# Side-chain swaps in a minibinder against FliW

An exposed stretch of protein strand poses a mixed chemical problem: its backbone needs hydrogen-bond partners, while its side chains present hydrocarbon and charge side by side. This site on the bacterial flagellar assembly factor FliW offers such a surface, bordered by loops and helices, to a 67-residue minibinder. All structures and binding effects here are inferred by computation, not observed.

Target sequence: METKTQQIILSRLGEKQIDLNKVIAFPRGLFGFESSRRFILCRIRQDSPFLMLQDVDNSALGLIVTDPFDFVPDYSLKVEDCDADVLGTSNVDEISVIVTVSIPHGEPEKTSLNLCGPILINTSTRVGVQAPQLDPACKSVLLRDL

Starting binder: SLYLINGIPVPAIKSDEDFYLLRKIVNGKGATPEDFKELLKRFSKEELKEIFSKEGLSYEDIVKKYQ

Folding the sequences together gives this model.
């Protein structure tokens, strides 16, 4: 029997009790946030497809994320060798994919999915890696066009 | 490299060129009979049956589509 490893952190959504066993390690951080190594997925609203990827150690850093396959069912991606080594699995049952959501200030109708920088999570090891898509045809998509 | 088509890893893909071709056929967007002929040179029938099955597609239906 494992003792629960609960902790209260400050998030962009206020205080949250989190389970430390659900923390996702990012050995290389995220692009633009390379020193941030520990994240948790928080529910923003019960009925929303959007979650917050919250830095456990930095209350000011929380990124809105979503499952891109809920919006773009034919989304396909390549994981470069160096990122695949960090991810550590090719088993579909152990891979979760999320993308960041950009909400321009004052223009929520221009909300977009950032499909060129997917974040992959090994759900068995809880290790995450951001895998930039180098295909020049890759682009972000507006949510309203989906 | 690790390639995912519609969220499904495809270990049989060995190059970017194979990936783009297979993606085009699986998703049916801009694919031509010539693309399918090229696909048949790069993947075995057994490989394609497995790949298409995991994507919810029938190999036989795809063959008919591009005849």
């Amino acid at each position: 029997m494992e003792t629960k490893t609960q902790q209260i952190i400050l998030s962009r959504l206020g205080e949250k009790q989190i389970d430390l066993n659900k923390v996702i390690a990012f050995p290389r951080g995220l692009f633009g946030f390379e020193s941030s190594r520990r994240f948790i997925l928080c529910r923003i609203r019960q009925d929303s497809p959007f979650l917050m990827l919250q830095d456990v150690d930095n209350s000011a850093l929380g990124l809105i994320v979503t499952d891109p396959f809920d919006f773009v069912p034919d989304y396909s991606l390549k994981v470069e060798d160096c990122d695949a080594d960090v991810l550590g699995t090719s088993n579909v049952d152990e891979i979760s994919v999320i993308v960041t959501v950009s909400i321009p200030h004052g223009e929520p109708e221009k909300t977009s999915l950032n499909l060129c920088g997917p974040i992959l999570i090994n759900t068995s090891t809880r290790v995450g890696v951001q895998a930039p898509q180098l295909d020049p045809a890759c682009k972000s998509v507006l949510l309203r066009d989906l | 490299s690790l390639y995912l088509i519609n969220g499904i890893p495809v270990p049989a893909i060995k190059s970017d060129e194979d990936f783009y071709l297979l993606r085009k056929i699986v998703n049916g967007k801009g694919a031509t009979p010539e693309d399918f002929k090229e696909l048949l040179k790069r993947f075995s029938k057994e490989e394609l049956k497995e790949i298409f099955s995991k994507e919810g597609l029938s190999y036989e239906d795809i063959v008919k589509k591009y005849q």

At the start, the binder's first strand pairs with the target's, L2 and L4 forming backbone hydrogen bonds to target V79 and L77, and the adjoining N6 to target Y75. Binder D16, in the first helix, makes a salt bridge with target K78, and binder K29, in a loop, makes one with target D74. Each design is built from, and compared with, the current lead.

## L4F

Swapping binder L4 for phenylalanine is expected to enhance affinity. The leucine rests against target L77 alone. The ring keeps that contact and the backbone hydrogen bond, and also reaches target V79, I95, V97 and L120, probably filling a hydrophobic patch that leucine leaves uncovered. Nearby contacts shift, with binder L2 moving from target S90 to V92. This design becomes the current lead.

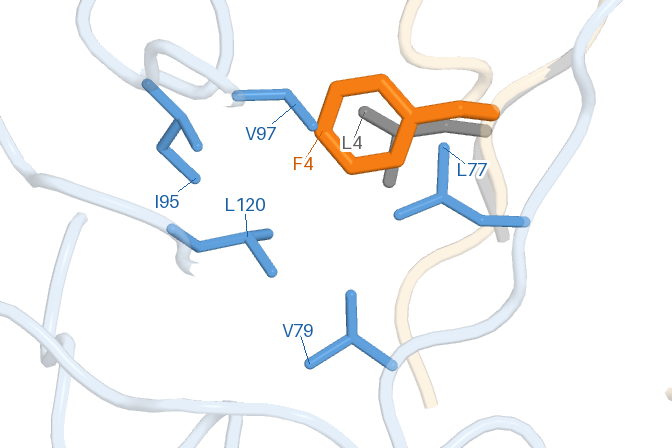
L4F beside target L77, V79, I95, V97 and L120, with the old side chain gray, the new one orange and target residues blue. Dashes in these pictures mark polar contacts in a single prediction; some don't hold up in repeat predictions, and the text doesn't count them.

## S1G

With S1G, at the binder's N-terminus, predicted binding is weaker. Serine lies against target K78 and forms a backbone hydrogen bond to target D81, whereas the glycine design cannot be placed confidently. Glycine removes the side chain and adds flexibility, which may loosen the entry to the paired strand. S1 stays.

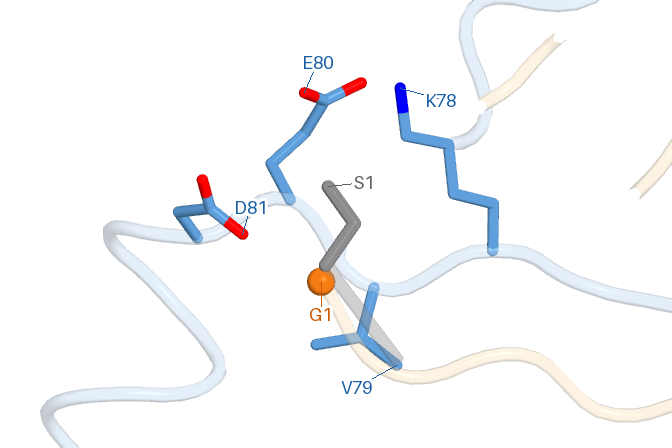
S1G near target K78, V79, E80 and D81.

## I5F

I5F is expected to hurt considerably. In the binder's first strand, I5 only grazes target Y75 and S76, yet the phenylalanine design has no reliable bound arrangement. So little contact cannot explain the loss, though a bulky ring might crowd the strand pairing or the binder's own fold. The swap is dropped.

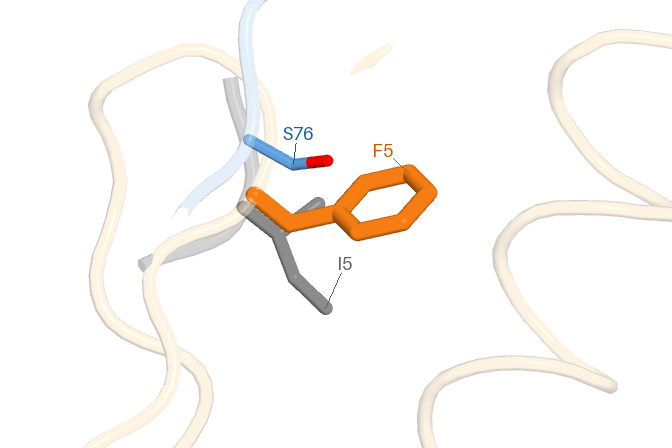
I5F next to target S76.

## L2W

Replacing binder L2 with tryptophan is expected to reduce affinity. Leucine pairs with the backbone of target V79 and sets its side chain against target V92. With tryptophan the model of the complex becomes uncertain, perhaps because the indole is too large for this end of the strand. The current lead keeps L2.

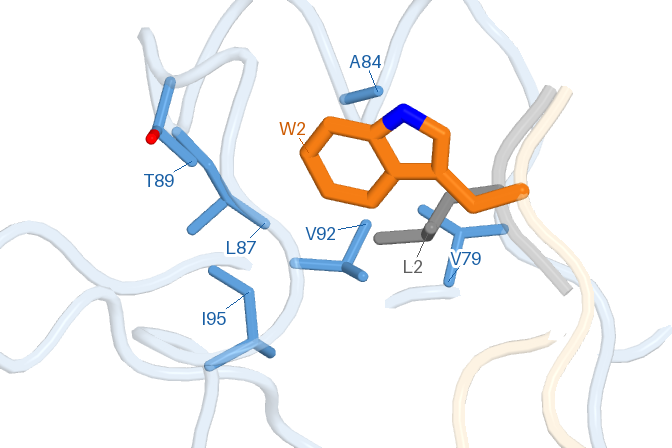
L2W among target V79, A84, L87, T89, V92 and I95.

## F4P + N6K

Predicted binding is much weaker for F4P + N6K. In the current lead, binder F4 pairs with target L77 and covers the hydrophobic patch, while binder N6 touches target D74 and hydrogen-bonds through its backbone to Y75 and S76. The variant finds no dependable placement. Proline lacks both the ring and the amide hydrogen used in strand pairing, making it the likelier cause, but the lysine's share is unknown. Neither swap is kept.

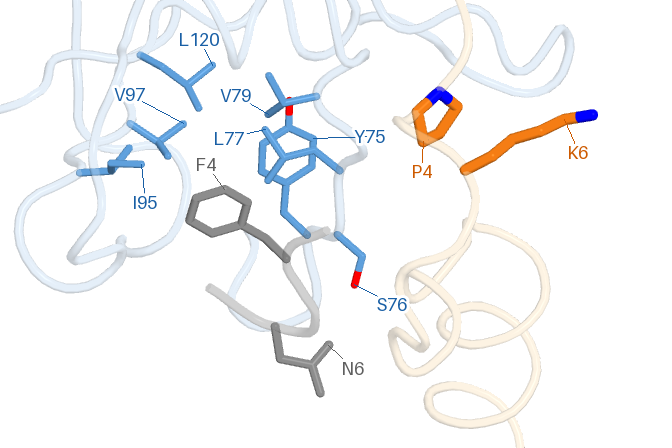
F4P + N6K laid onto the earlier design's pose, with target Y75, S76, L77, V79, I95, V97 and L120.

## S1P + Y20K

Together, S1P + Y20K are expected to help. Proline retains the binder's N-terminal contact with target K78 but gives up the hydrogen bond to D81, which therefore seems dispensable. In the binder's first helix, Y20 merely brushes target D135, and K20 makes no lasting contact. Proline may stiffen the terminus, or lysine may suit the acidic surroundings; the two effects cannot be separated. Both enter the current lead.

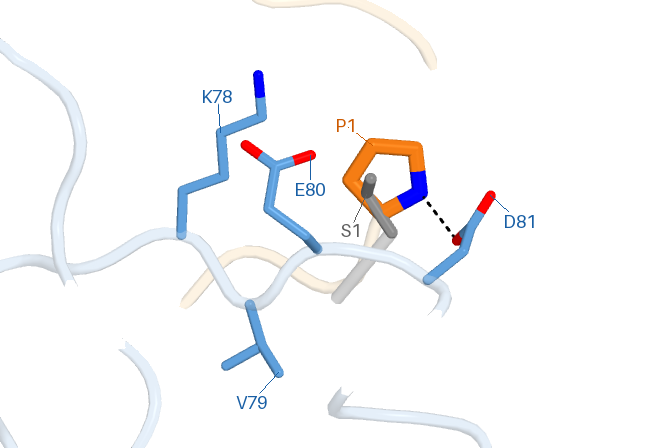
S1P near target K78, V79, E80 and D81.

## L2A + K29R

The pair L2A + K29R is expected to reduce affinity sharply, and leaves the binder's position unresolved. Alanine removes most of the side chain that meets target V92, while arginine preserves the charge but alters the shape of the partner for target D74. Given the tryptophan result, position 2 may prefer a medium-sized hydrophobe, although K29R could contribute. Both swaps are discarded.

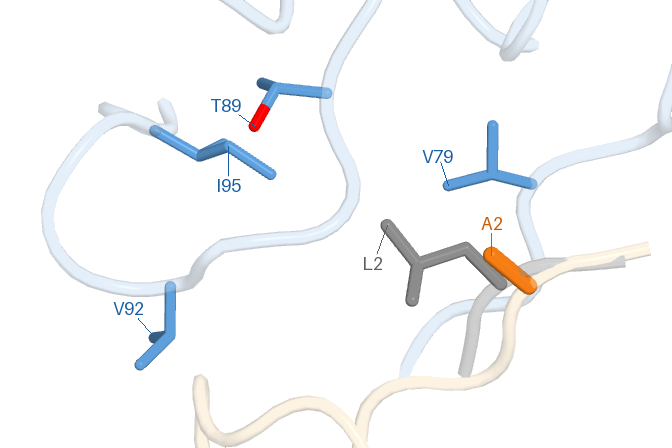
L2A near target V79, T89, V92 and I95.

## P9Y

Predicted binding is stronger with P9Y, in the loop after the binder's first strand. Both residues lie against target V92, but tyrosine offers a broader surface and frees the backbone from proline's constraint. Binder L2 moves from V92 to target A84, binder D16 and F19 settle against target K78 and L77, and binder F4 leaves target I95 and V97. The gain may reflect this overall reseating. Y9 joins the current lead.

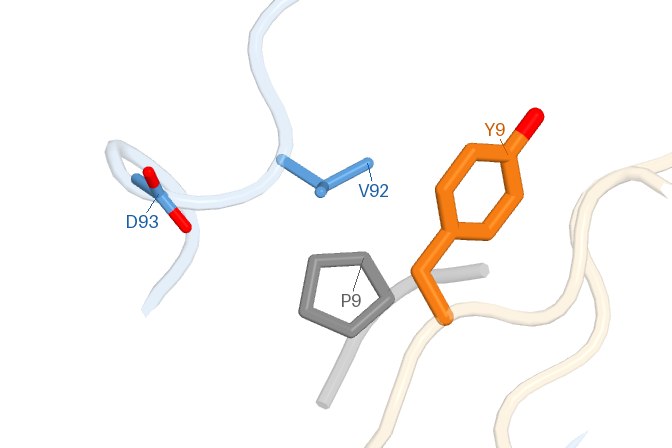
P9Y beside target V92 and D93.

## Y9W + K20R

Y9W + K20R is expected to hurt. Tryptophan loses the steady contact that binder Y9 makes with target V92, and R20 has no stable partner where K20 skims target D135. A poor fit of the larger ring is plausible, though neither swap is tested alone. The current lead stands.

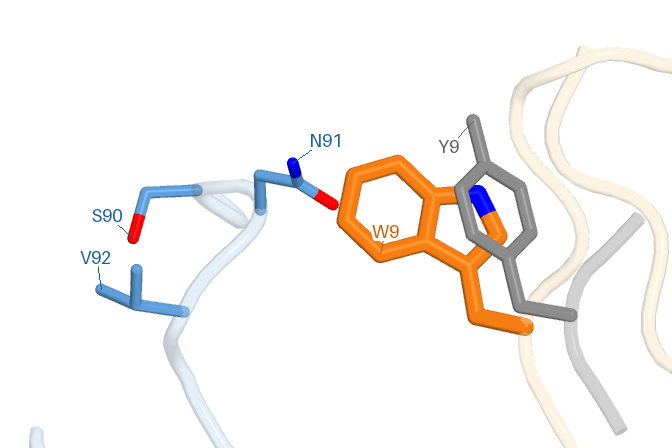
Y9W near target S90, N91 and V92.

## P33I

P33I leaves predicted binding essentially unchanged. The position lies in the binder's second helix, where neither proline nor isoleucine engages the target, consistent with the neutral result. P33 is retained.

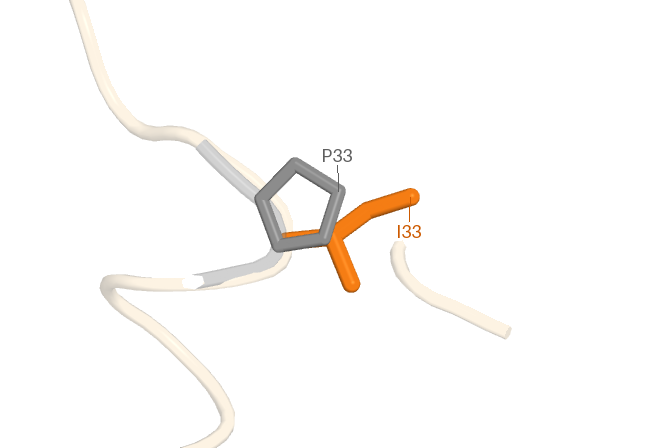
P33I, with no target residue close enough to draw.

## E55F + D61E

The swaps E55F + D61E are expected to enhance affinity. They sit in the binder's third and fourth helices and make no steady target contact before or after, so the contacts do not explain the gain. An effect on the binder's fold or overall charge is possible. Both are carried forward.

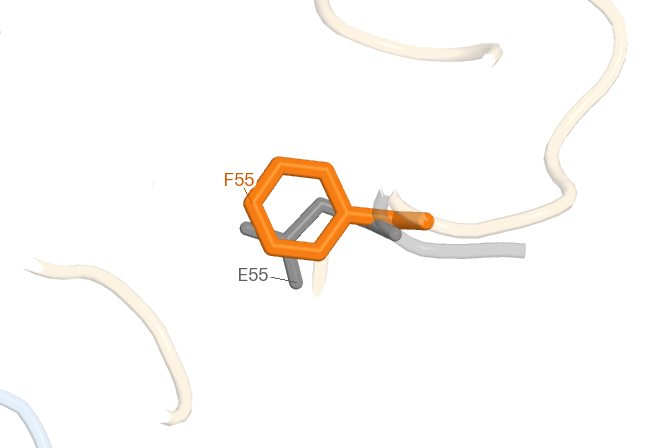
E55F, with no target residue near enough to show.

## Y3Q

For Y3Q, predicted binding is far weaker. Binder Y3, in the paired strand, lies against target K78, and with glutamine no trustworthy complex emerges. An aromatic face can shelter lysine's hydrocarbon stem and interact favorably with its charge, which a flexible amide probably does poorly. Y3 remains.

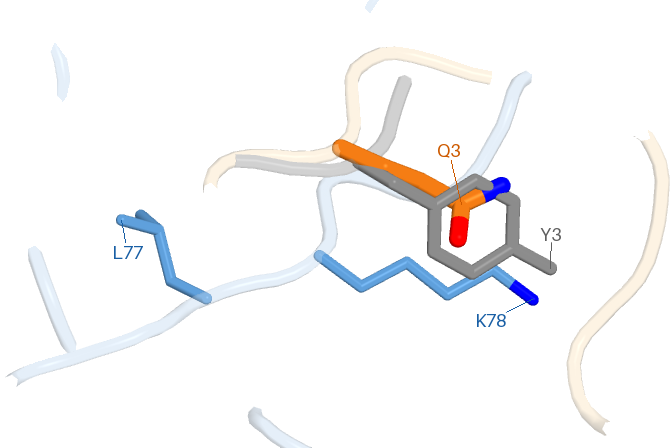
Y3Q beside target L77 and K78.

## Y3H + Y9F

Combining Y3H + Y9F is expected to reduce affinity. Binder H3 still meets target K78 and binder F9 still meets target V92, but binder D16 no longer nestles against K78. The smaller ring at position 3 may support that lysine less well, or the hydroxyl at position 9 may matter. The current lead keeps both tyrosines.

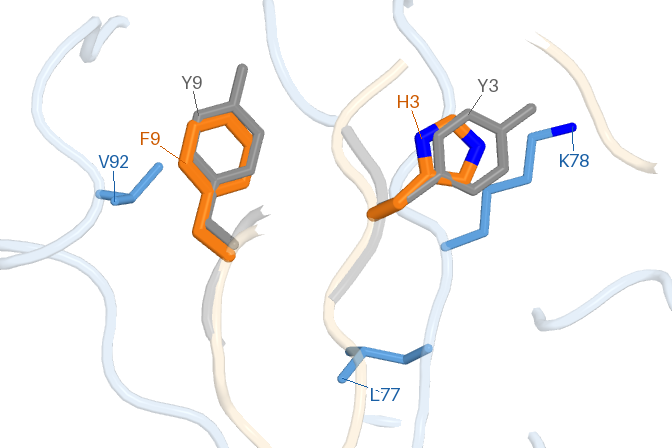
Y3H + Y9F with target L77, K78 and V92.

## D16T + F19Y

D16T + F19Y, both in the binder's first helix, is expected to hurt badly. Threonine replaces the packing and salt bridge at target K78 with a hydrogen bond. Tyrosine stays against target S76 but trades packing on L77 for a hydrogen bond to its backbone, and binder G7 loses its backbone bond to target Y75. The new polar contacts apparently fail to repay these losses. Neither swap is adopted.

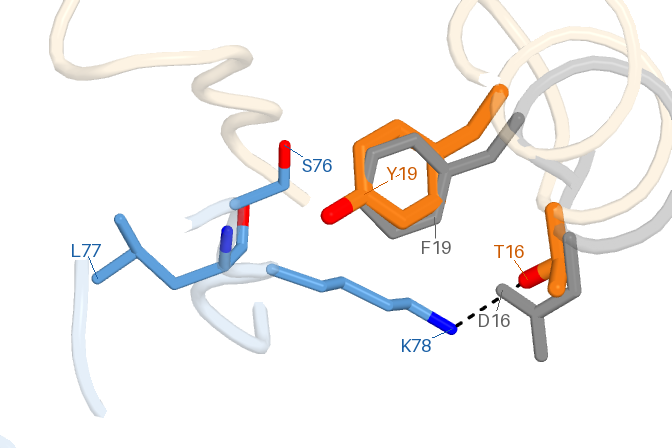
D16T + F19Y with target S76, L77 and K78.

## I13V + D16E

Predicted binding weakens with I13V + D16E. Binder loop position 13 makes no steady target contact with either residue, and E16 preserves both the packing and the salt bridge at target K78. The contacts thus offer no explanation, though glutamate's extra flexibility or altered packing within the binder could be responsible. The current lead is unchanged.

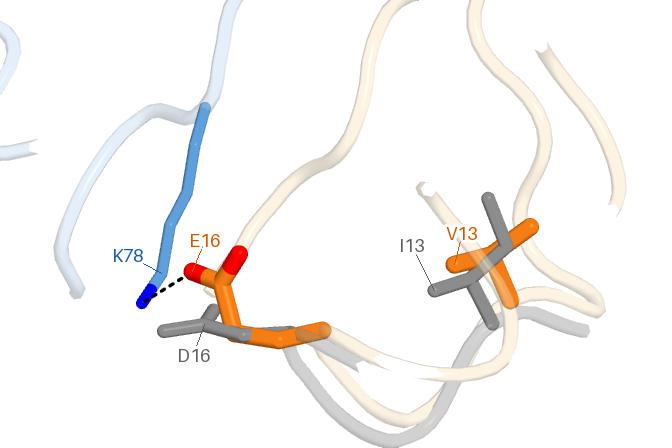
I13V + D16E with target K78.

## I5T + R23H

I5T + R23H is expected to make little difference. Threonine, branched and compact like isoleucine, still grazes target S76. In the binder's first helix, histidine exchanges arginine's contact with S76 for a hydrogen bond to the backbone of target D74. Both swaps may be tolerated, or their effects may cancel. They are not carried forward.

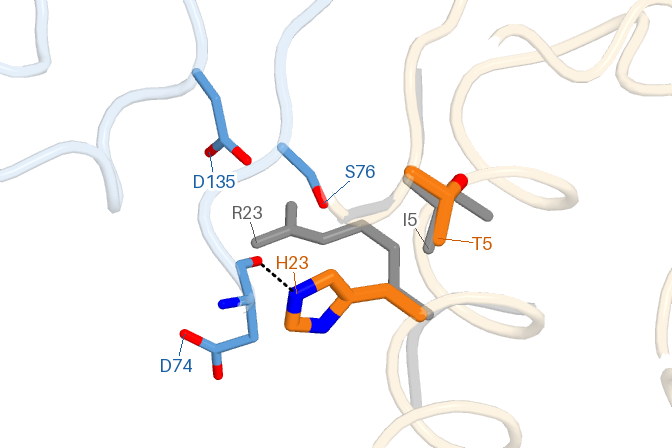
I5T + R23H with target D74, S76 and D135.

## F4L + D16E

F4L + D16E is expected to reduce affinity greatly. Leucine keeps the backbone bond and side-chain contact with target L77 but loses the ring's reach to V79 and V92, while E16 again maintains its contacts with target K78. D16E also appears in the preceding, milder loss with I13V, and L4F helps on its own, so removing the ring probably accounts for much of the decline. The current lead is retained.

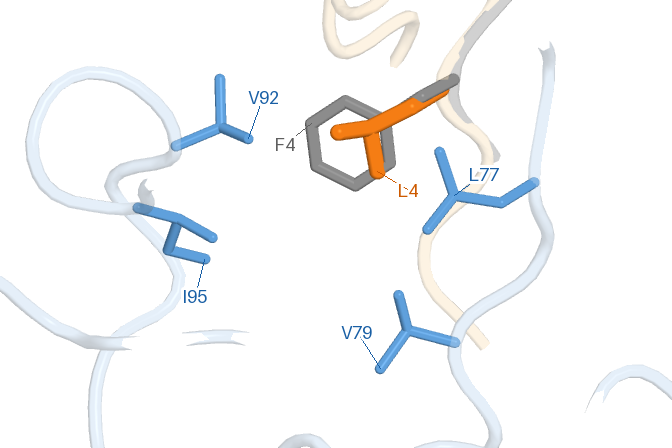
F4L near target L77, V79, V92 and I95.

## The resulting design

The best design overall carries S1P + L4F + P9Y + Y20K + E55F + D61E. Its predicted binding is much stronger than that of the starting binder, and its interface is modelled with confidence.

Final binder: PLYFINGIYVPAIKSDEDFKLLRKIVNGKGATPEDFKELLKRFSKEELKEIFSKFGLSYEEIVKKYQ

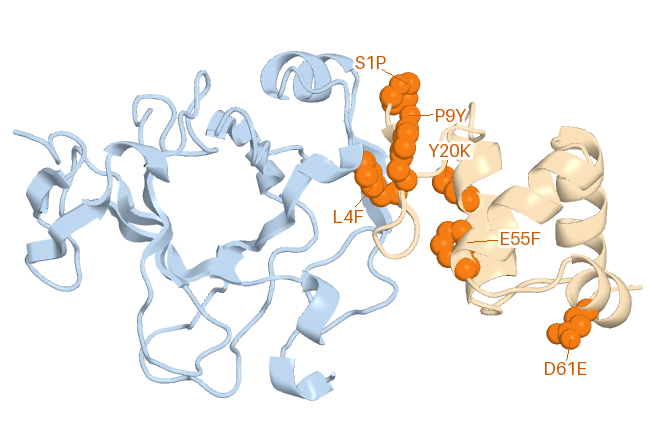
The whole complex, target pale blue and binder pale orange, with side chains that differ from the start as orange spheres.

## What FliW wants from a binder

The predictions favor an unbroken backbone pairing, with binder positions 2, 4, 6 and 7 running along target V79, L77 and Y75. The best-supported side-chain preferences are phenylalanine at binder position 4, covering target L77, V79 and V92, and tyrosine at position 3, against target K78. Leucine suits position 2, near target A84, and tyrosine suits position 9, on target V92.

Evidence from paired swaps is less certain, but favors binder D16 as the charged partner of target K78 and binder F19 against target S76 and L77. The K29 salt bridge to target D74 persists without being tested alone. Proline is acceptable at position 1, and positions 5 and 23 appear to admit some compact polar residues.

The predictions disfavor glycine at the N-terminus, bulky rings at positions 2 and 5, and glutamine at position 3. They also caution against proline within the paired strand, shrinking positions 2 or 4, tryptophan at position 9, and trading the salt bridge and hydrophobic packing of the first helix for hydrogen bonds.